Target, the J domain of chaperone protein DnaJ from Buchnera aphidicola subsp. Cinara cedri: DYYTTLNISNTASQLDIKRAYKKLAIKYHPDRNQGNKTAEEKFKKIKQAYEILSDTKKRNLYDQYG

Starting binder, a nanobody: DVQLVESGGGLVQPGGSLRLSCAASGFTFSYYSMGWFRQAPGKEREFIGAIKAGGGTAFYAVSEKGRFTISRDNSKNTLYLQMNSLRPEDTAVYYCAASVSSISSAGAYLYWGQGTLVTVSS

A model of the two together, with the target as the first chain:
Amino acid sequence: DYYTTLNISNTASQLDIKRAYKKLAIKYHPDRNQGNKTAEEKFKKIKQAYEILSDTKKRNLYDQYG
Amino acid sequence: DVQLVESGGGLVQPGGSLRLSCAASGFTFSYYSMGWFRQAPGKEREFIGAIKAGGGTAFYAVSEKGRFTISRDNSKNTLYLQMNSLRPEDTAVYYCAASVSSISSAGAYLYWGQGTLVTVSS
């Protein structure tokens, strides 16, 4: 669940999504977590969630079918 | 520009096998679920199966029952459909498609290929 991945409500605004992404991306960024496979996996999942939720059309399809 | 290009279609005899490929470009392939659909002449488009984003887990329409295998290679941005024990009723144009979720509904798919024709005949 992409909302769970970003620690936000499924009613979150686009601004909330952006803020949540930035916070998590900093926490799990490779520069701060070198060699940490778990952090790499989380960073990848966070980027994927943001890719889908930050685009209104993709988010609407995700919410409708997901 | 997003592109999905199917290949590997052609004429095959009943009982034969084909492997279809779908080359993807213009988006981060590993972030999307991918699906295969087909459309036979005079019929509605039919869901074959899908594979989740990130790879690994595929699911199939009940009607396909083990004859078809979906896989993906994220390093090559390529989706595959292995079709075995082909029958004349498998004759169709086969389409790959990309979605934000792994689901059987065609309406959930954002990007579509042009299709590749598979003909199963003696």

The site is largely helical. Binder CDR1 meets target Lys47, Gln48, Glu51, Ile52 and Lys58, while CDR3 covers Ile52, Lys58, Leu61, Tyr62 and Tyr65. Numbering is sequential along each chain, with no antibody scheme. All structures and shifts in binding are computed, not measured.

The first variant changes binder Val100, which nestles among target Ile52, Lys58, Leu61 and Tyr62, to Trp. After this change, the binder is predicted to bind more loosely. No reliable pose emerges; the indole is probably too large for the space.

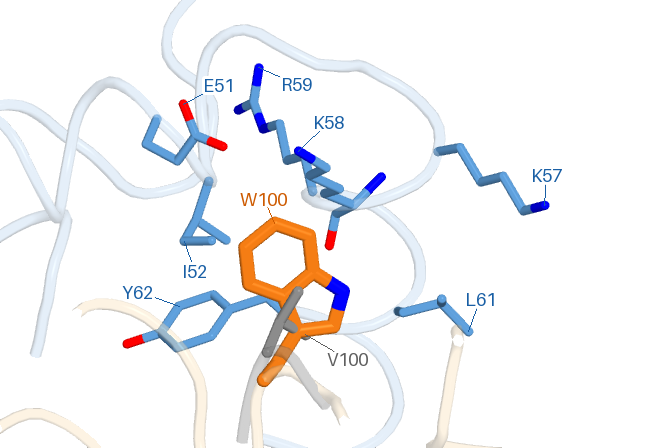
Val100 to Trp overlaid on the earlier pose, with the old side chain gray, the new one orange, and target residues including Ile52, Lys58, Leu61 and Tyr62 blue. Only one of the repeated predictions is pictured each time, with dashes for its possible hydrogen bonds; some don't hold up in repeat predictions, and the text doesn't count them.

Binder Tyr32, which hydrogen-bonds to target Glu51 and Lys58 and rests against Ile52, becomes Gln. The binder with Gln32 is predicted to underperform the working design, still the starting sequence. Its placement is uncertain. Gln can hydrogen-bond, but may lack the ring's reach and packing surface.

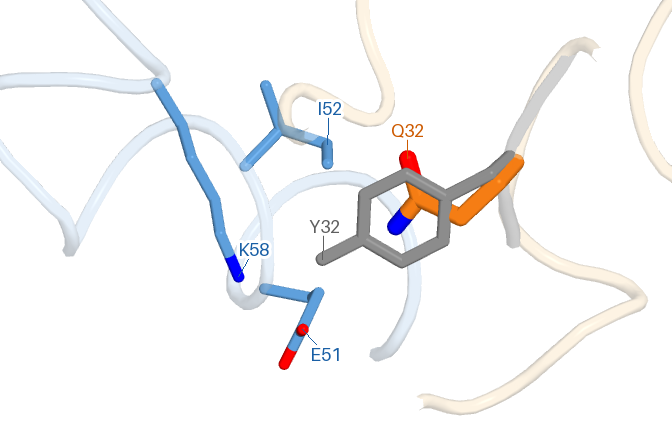
Tyr32 to Gln on the earlier pose, with target Glu51, Ile52 and Lys58.

Binder Tyr31 goes to His and Ser101 to Met. Tyr31 lies along target Lys47, Gln48 and Glu51; Ser101 grazes Tyr65 and Gly66. Assessed computationally, the variant falls behind the working design. It has no dependable pose, and neither change can be singled out.

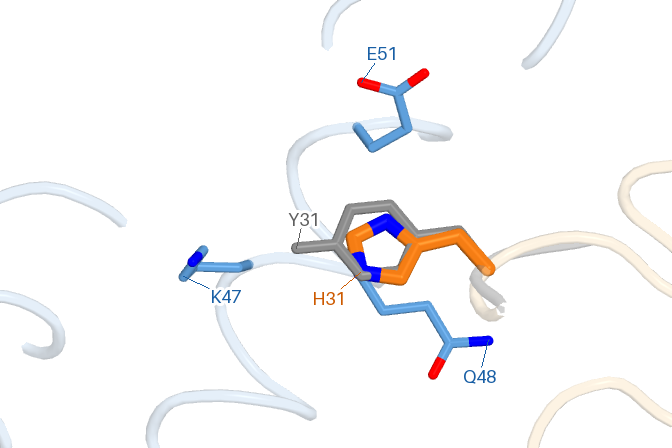
Tyr31 to His on the earlier pose, with target Lys47, Gln48 and Glu51.

Next come binder Ser30 to Thr and Ile103 to Tyr. Ser30 has no lasting contact, while Ile103 leans on target Tyr65. Predicted binding is worse than that of the working design. The new contacts are unresolved. Crowding at Tyr65 is plausible, though Thr30 may contribute.

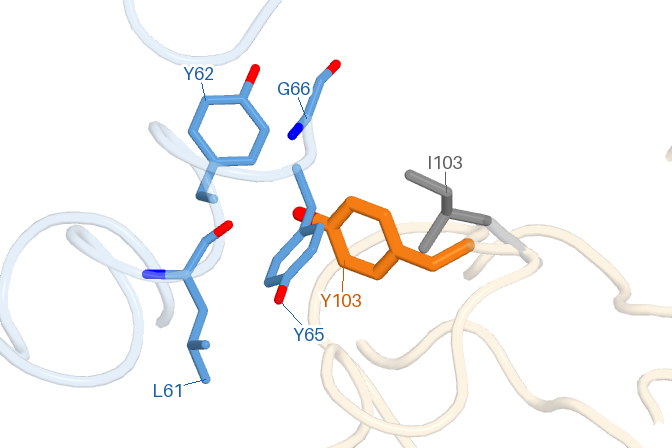
Ile103 to Tyr on the earlier pose, with target Leu61, Tyr62 and Tyr65.

Binder Met34, without a steady target contact, becomes Leu, and Ala108, against target Tyr65, becomes Gly. After both changes, the binder is expected to bind about as before. Leu34 stays out of contact and Gly108 only brushes Leu61 and Tyr65, so the alanine methyl seems dispensable here. Neither change is kept.

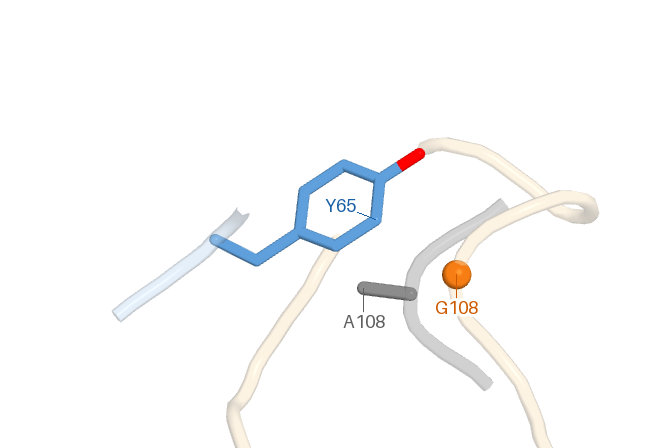
Ala108 to Gly beside target Tyr65.

Binder Gly107 goes to Leu and Leu110 to Arg. Gly107 skims target Leu61 and Tyr65; Leu110 presses on Lys58 and Leu61. The binder with this pair trails the working design in the prediction and finds no settled pose. Arg beside Lys58 could bring charge repulsion, but its effect is not isolated.

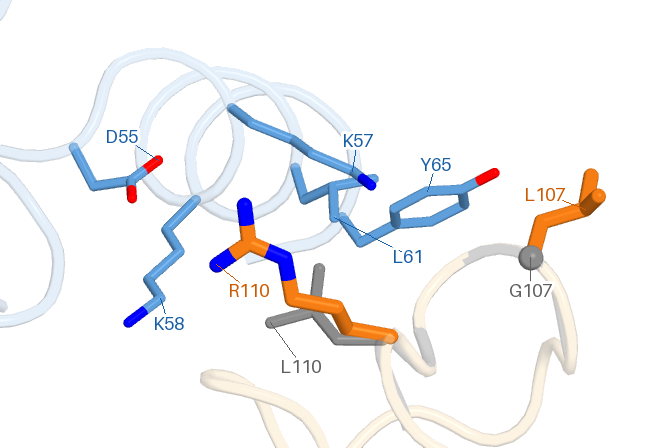
Gly107 to Leu and Leu110 to Arg on the earlier pose, with target Lys57, Lys58, Leu61 and Tyr65.

Binder Leu110, against target Lys58 and Leu61, now changes alone, to Tyr. On assessment, the modelled binder underperforms the working design. Its contacts are uncertain. As Arg might, Tyr probably brings too much length and polarity to a spot suited to an aliphatic group.

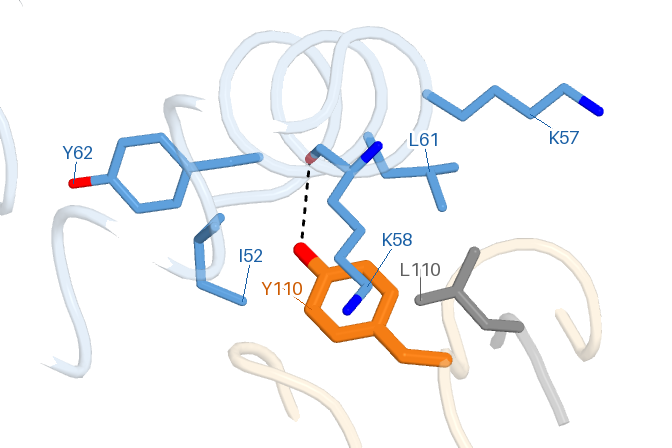
Leu110 to Tyr near target Lys57, Lys58 and Leu61.

Binder Val100, surrounded by target Ile52, Lys58, Leu61 and Tyr62, becomes Gln. Computed binding is weaker than that of the working design, with no trustworthy pose. Burying an amide among mostly nonpolar groups likely costs hydration without supplying hydrogen-bond partners.

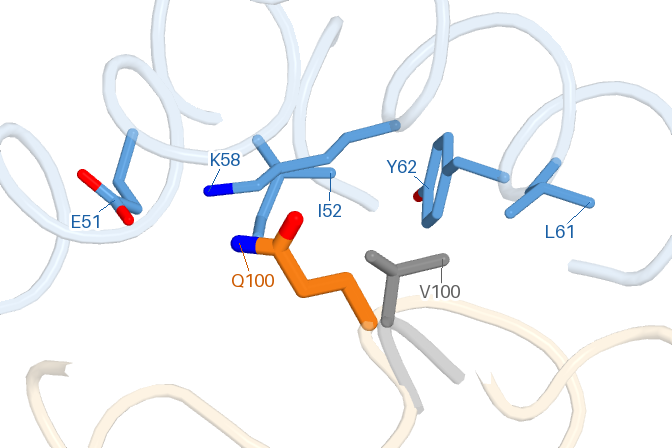
Val100 to Gln on the earlier pose, with target Ile52, Lys58, Leu61 and Tyr62.

Binder Tyr31 changes to Phe. The tyrosine contacts target Lys47, Gln48 and Glu51, with a backbone hydrogen bond to Gln48. After the change, the binder is predicted to bind far more tightly, and this becomes the working design. Phe31 makes the same contacts, so they do not explain the gain. Perhaps the hydroxyl was costly to strip of water.

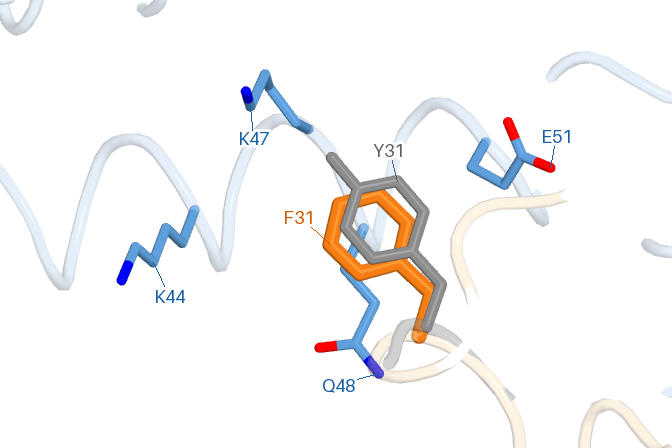
Tyr31 to Phe with target Lys44, Lys47, Gln48 and Glu51.

With Phe31 in place, binder Val100 goes to Pro amid target Ile52, Lys58, Leu61 and Tyr62. The binder with Pro100 is predicted to fall far short of the working design. No pose is convincing. Proline is small and nonpolar, but it restricts the backbone and removes an amide hydrogen, which may distort CDR3.

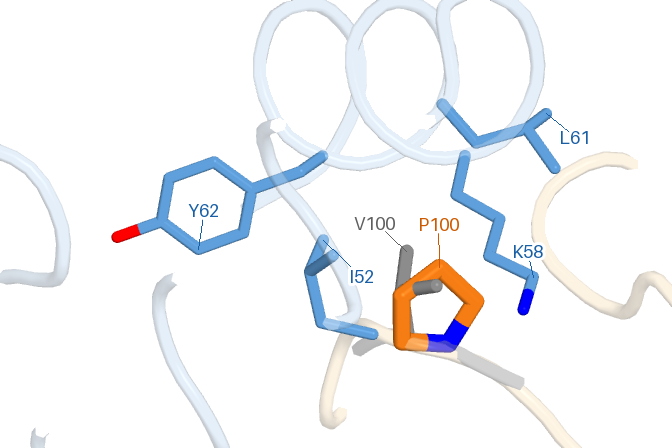
Val100 to Pro with target Ile52, Lys58, Leu61 and Tyr62.

Binder Tyr111, in only glancing contact with target Lys58, becomes Val. Assessed in the model, the variant performs far below the working design and cannot be placed reliably. So slight a contact hardly explains the loss; the ring may instead support the shape of CDR3.

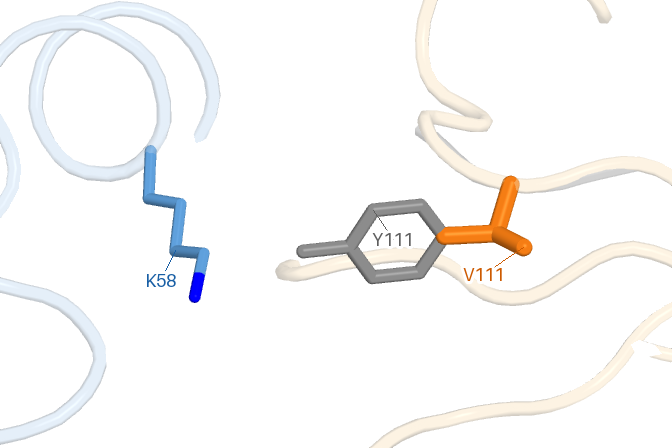
Tyr111 to Val on the earlier pose, with target Lys58.

Binder Ser105 goes to Lys and Gly107 to Pro. Both old residues graze target Tyr65, and Gly107 also Leu61. Predicted binding is better than that of the working design, and both changes carry forward. The contacts remain faint and offer no explanation. Proline might stiffen this part of the loop, but the credit belongs to the pair.

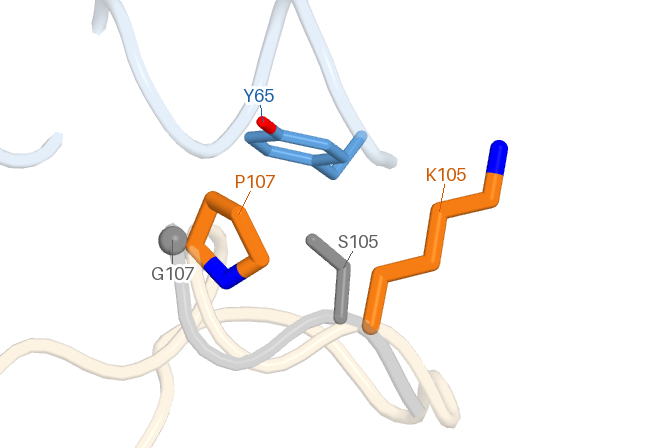
Ser105 to Lys and Gly107 to Pro near target Tyr65.

Binder Ser101 changes to Val. In the current model, the serine sits against target Tyr65 and hydrogen-bonds to the Gly66 backbone. After the change, the binder is expected to bind more tightly, and Val101 is kept. It gives up the hydrogen bond but meets both Tyr62 and Tyr65, suggesting that nonpolar packing is worth more here.

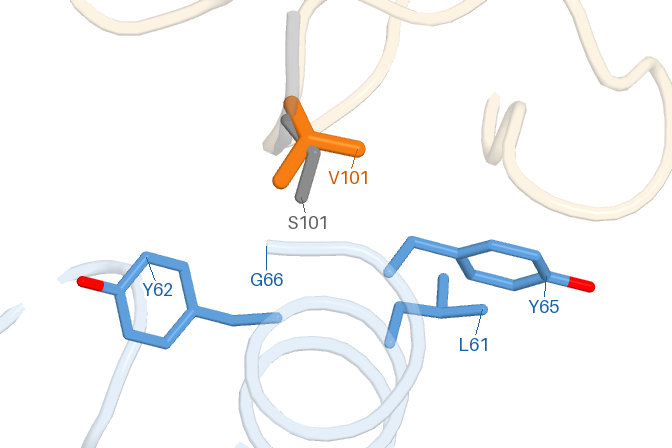
Ser101 to Val with target Tyr62, Tyr65 and Gly66.

Binder Phe31, spanning target Lys47, Gln48 and Glu51, becomes Val. The binder with Val31 is computed to underperform the working design by a wide margin. It still reaches Gln48 and Glu51 but loses Lys47 and the backbone hydrogen bond, while binder Tyr32 loses its packing against Glu51 and Ile52. The phenyl ring apparently both covers the helix and helps seat its neighbor.

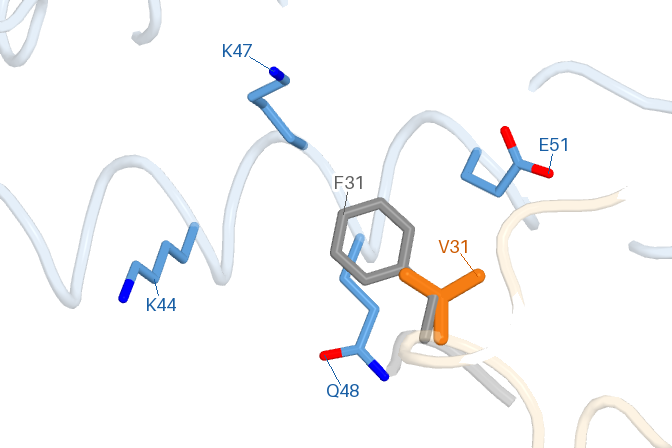
Phe31 to Val with target Lys44, Lys47, Gln48 and Glu51.

Binder Phe31, along target Lys47, Gln48 and Glu51, returns to Tyr, and Ala108, against target Tyr65, becomes Asp. Assessed together, the changes leave predicted binding far below the working design, with no clear pose. This agrees with the earlier preference for Phe over Tyr; any added cost of Asp is unknown.

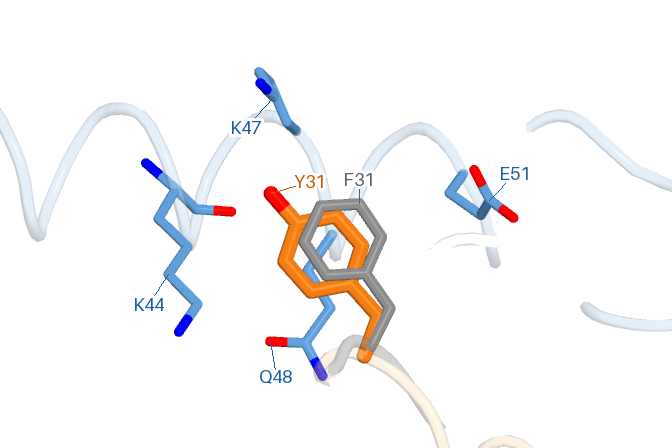
Phe31 to Tyr on the earlier pose, with target Lys47, Gln48 and Glu51.

Binder Pro107, just brushing target Leu61 and Tyr65, goes to Phe. Modelled binding is about on par with the working design, which keeps Pro. Phe107 settles against Tyr65, but binder Tyr32 loses target Ile52, and binder Val100 and Val101 lose Tyr62. The gain and losses may cancel.

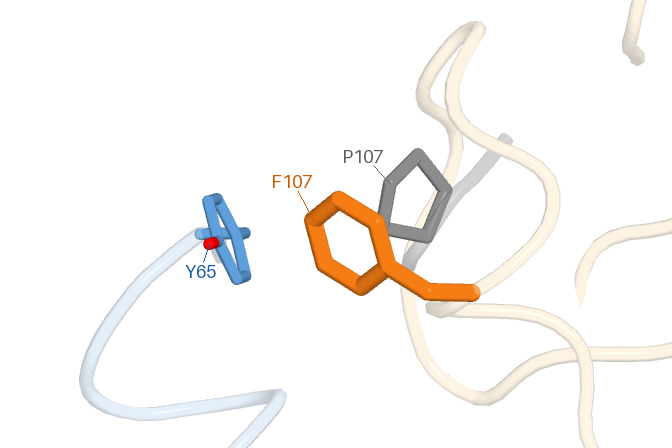
Pro107 to Phe beside target Tyr65.

Binder Val101, against target Tyr62 and Tyr65, becomes Tyr. After this change, the binder is predicted to bind far more loosely. Tyr101 retains both partners and adds Gly66, so the contacts alone do not account for the drop. The large ring may fit with more strain than compact Val.

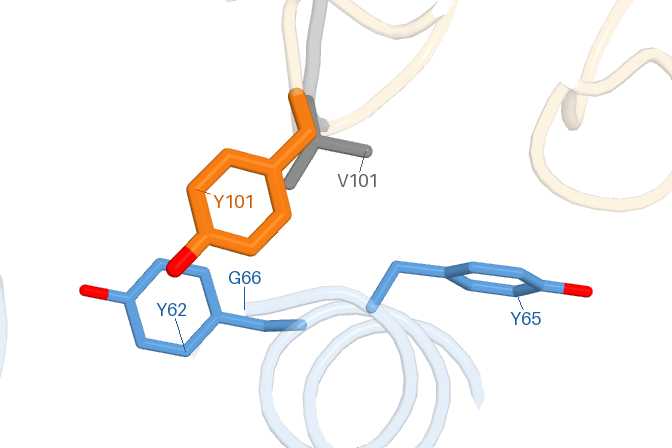
Val101 to Tyr with target Tyr62, Tyr65 and Gly66.

The best design overall carries Tyr31 to Phe, Ser101 to Val, Ser105 to Lys and Gly107 to Pro. It is predicted to bind far better than the start, with moderate confidence in the modelled interface.

Final sequence: DVQLVESGGGLVQPGGSLRLSCAASGFTFSFYSMGWFRQAPGKEREFIGAIKAGGGTAFYAVSEKGRFTISRDNSKNTLYLQMNSLRPEDTAVYYCAASVVSISKAPAYLYWGQGTLVTVSS

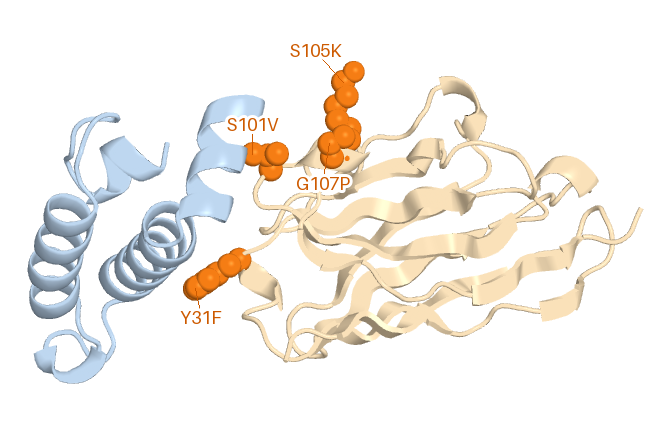
The final complex, target pale blue and binder pale orange, with the changed binder side chains Phe31, Val101, Lys105 and Pro107 as orange spheres.

Against this target, the predictions favor two aromatic residues in binder CDR1: Phe31, a ring without a hydroxyl, across target Lys47, Gln48 and Glu51, and Tyr32, which covers Ile52 and hydrogen-bonds to Glu51 and Lys58. In CDR3 they favor compact aliphatic side chains: Val100 among target Ile52, Lys58, Leu61 and Tyr62, Val101 against Tyr62 and Tyr65, and Leu110 along Lys57, Lys58 and Leu61. Binder Ile103, Lys105 and Ala108 gather around target Tyr65, though their separate contributions are untested. Lys105 and Pro107 are favored as a pair, with Phe also tolerated at 107.

The predictions disfavor Tyr or Val at binder position 31, Gln at 32, bulk, polarity or proline at 100, and Tyr at 101 or 110. They also favor keeping binder Tyr111, even though it scarcely meets the target.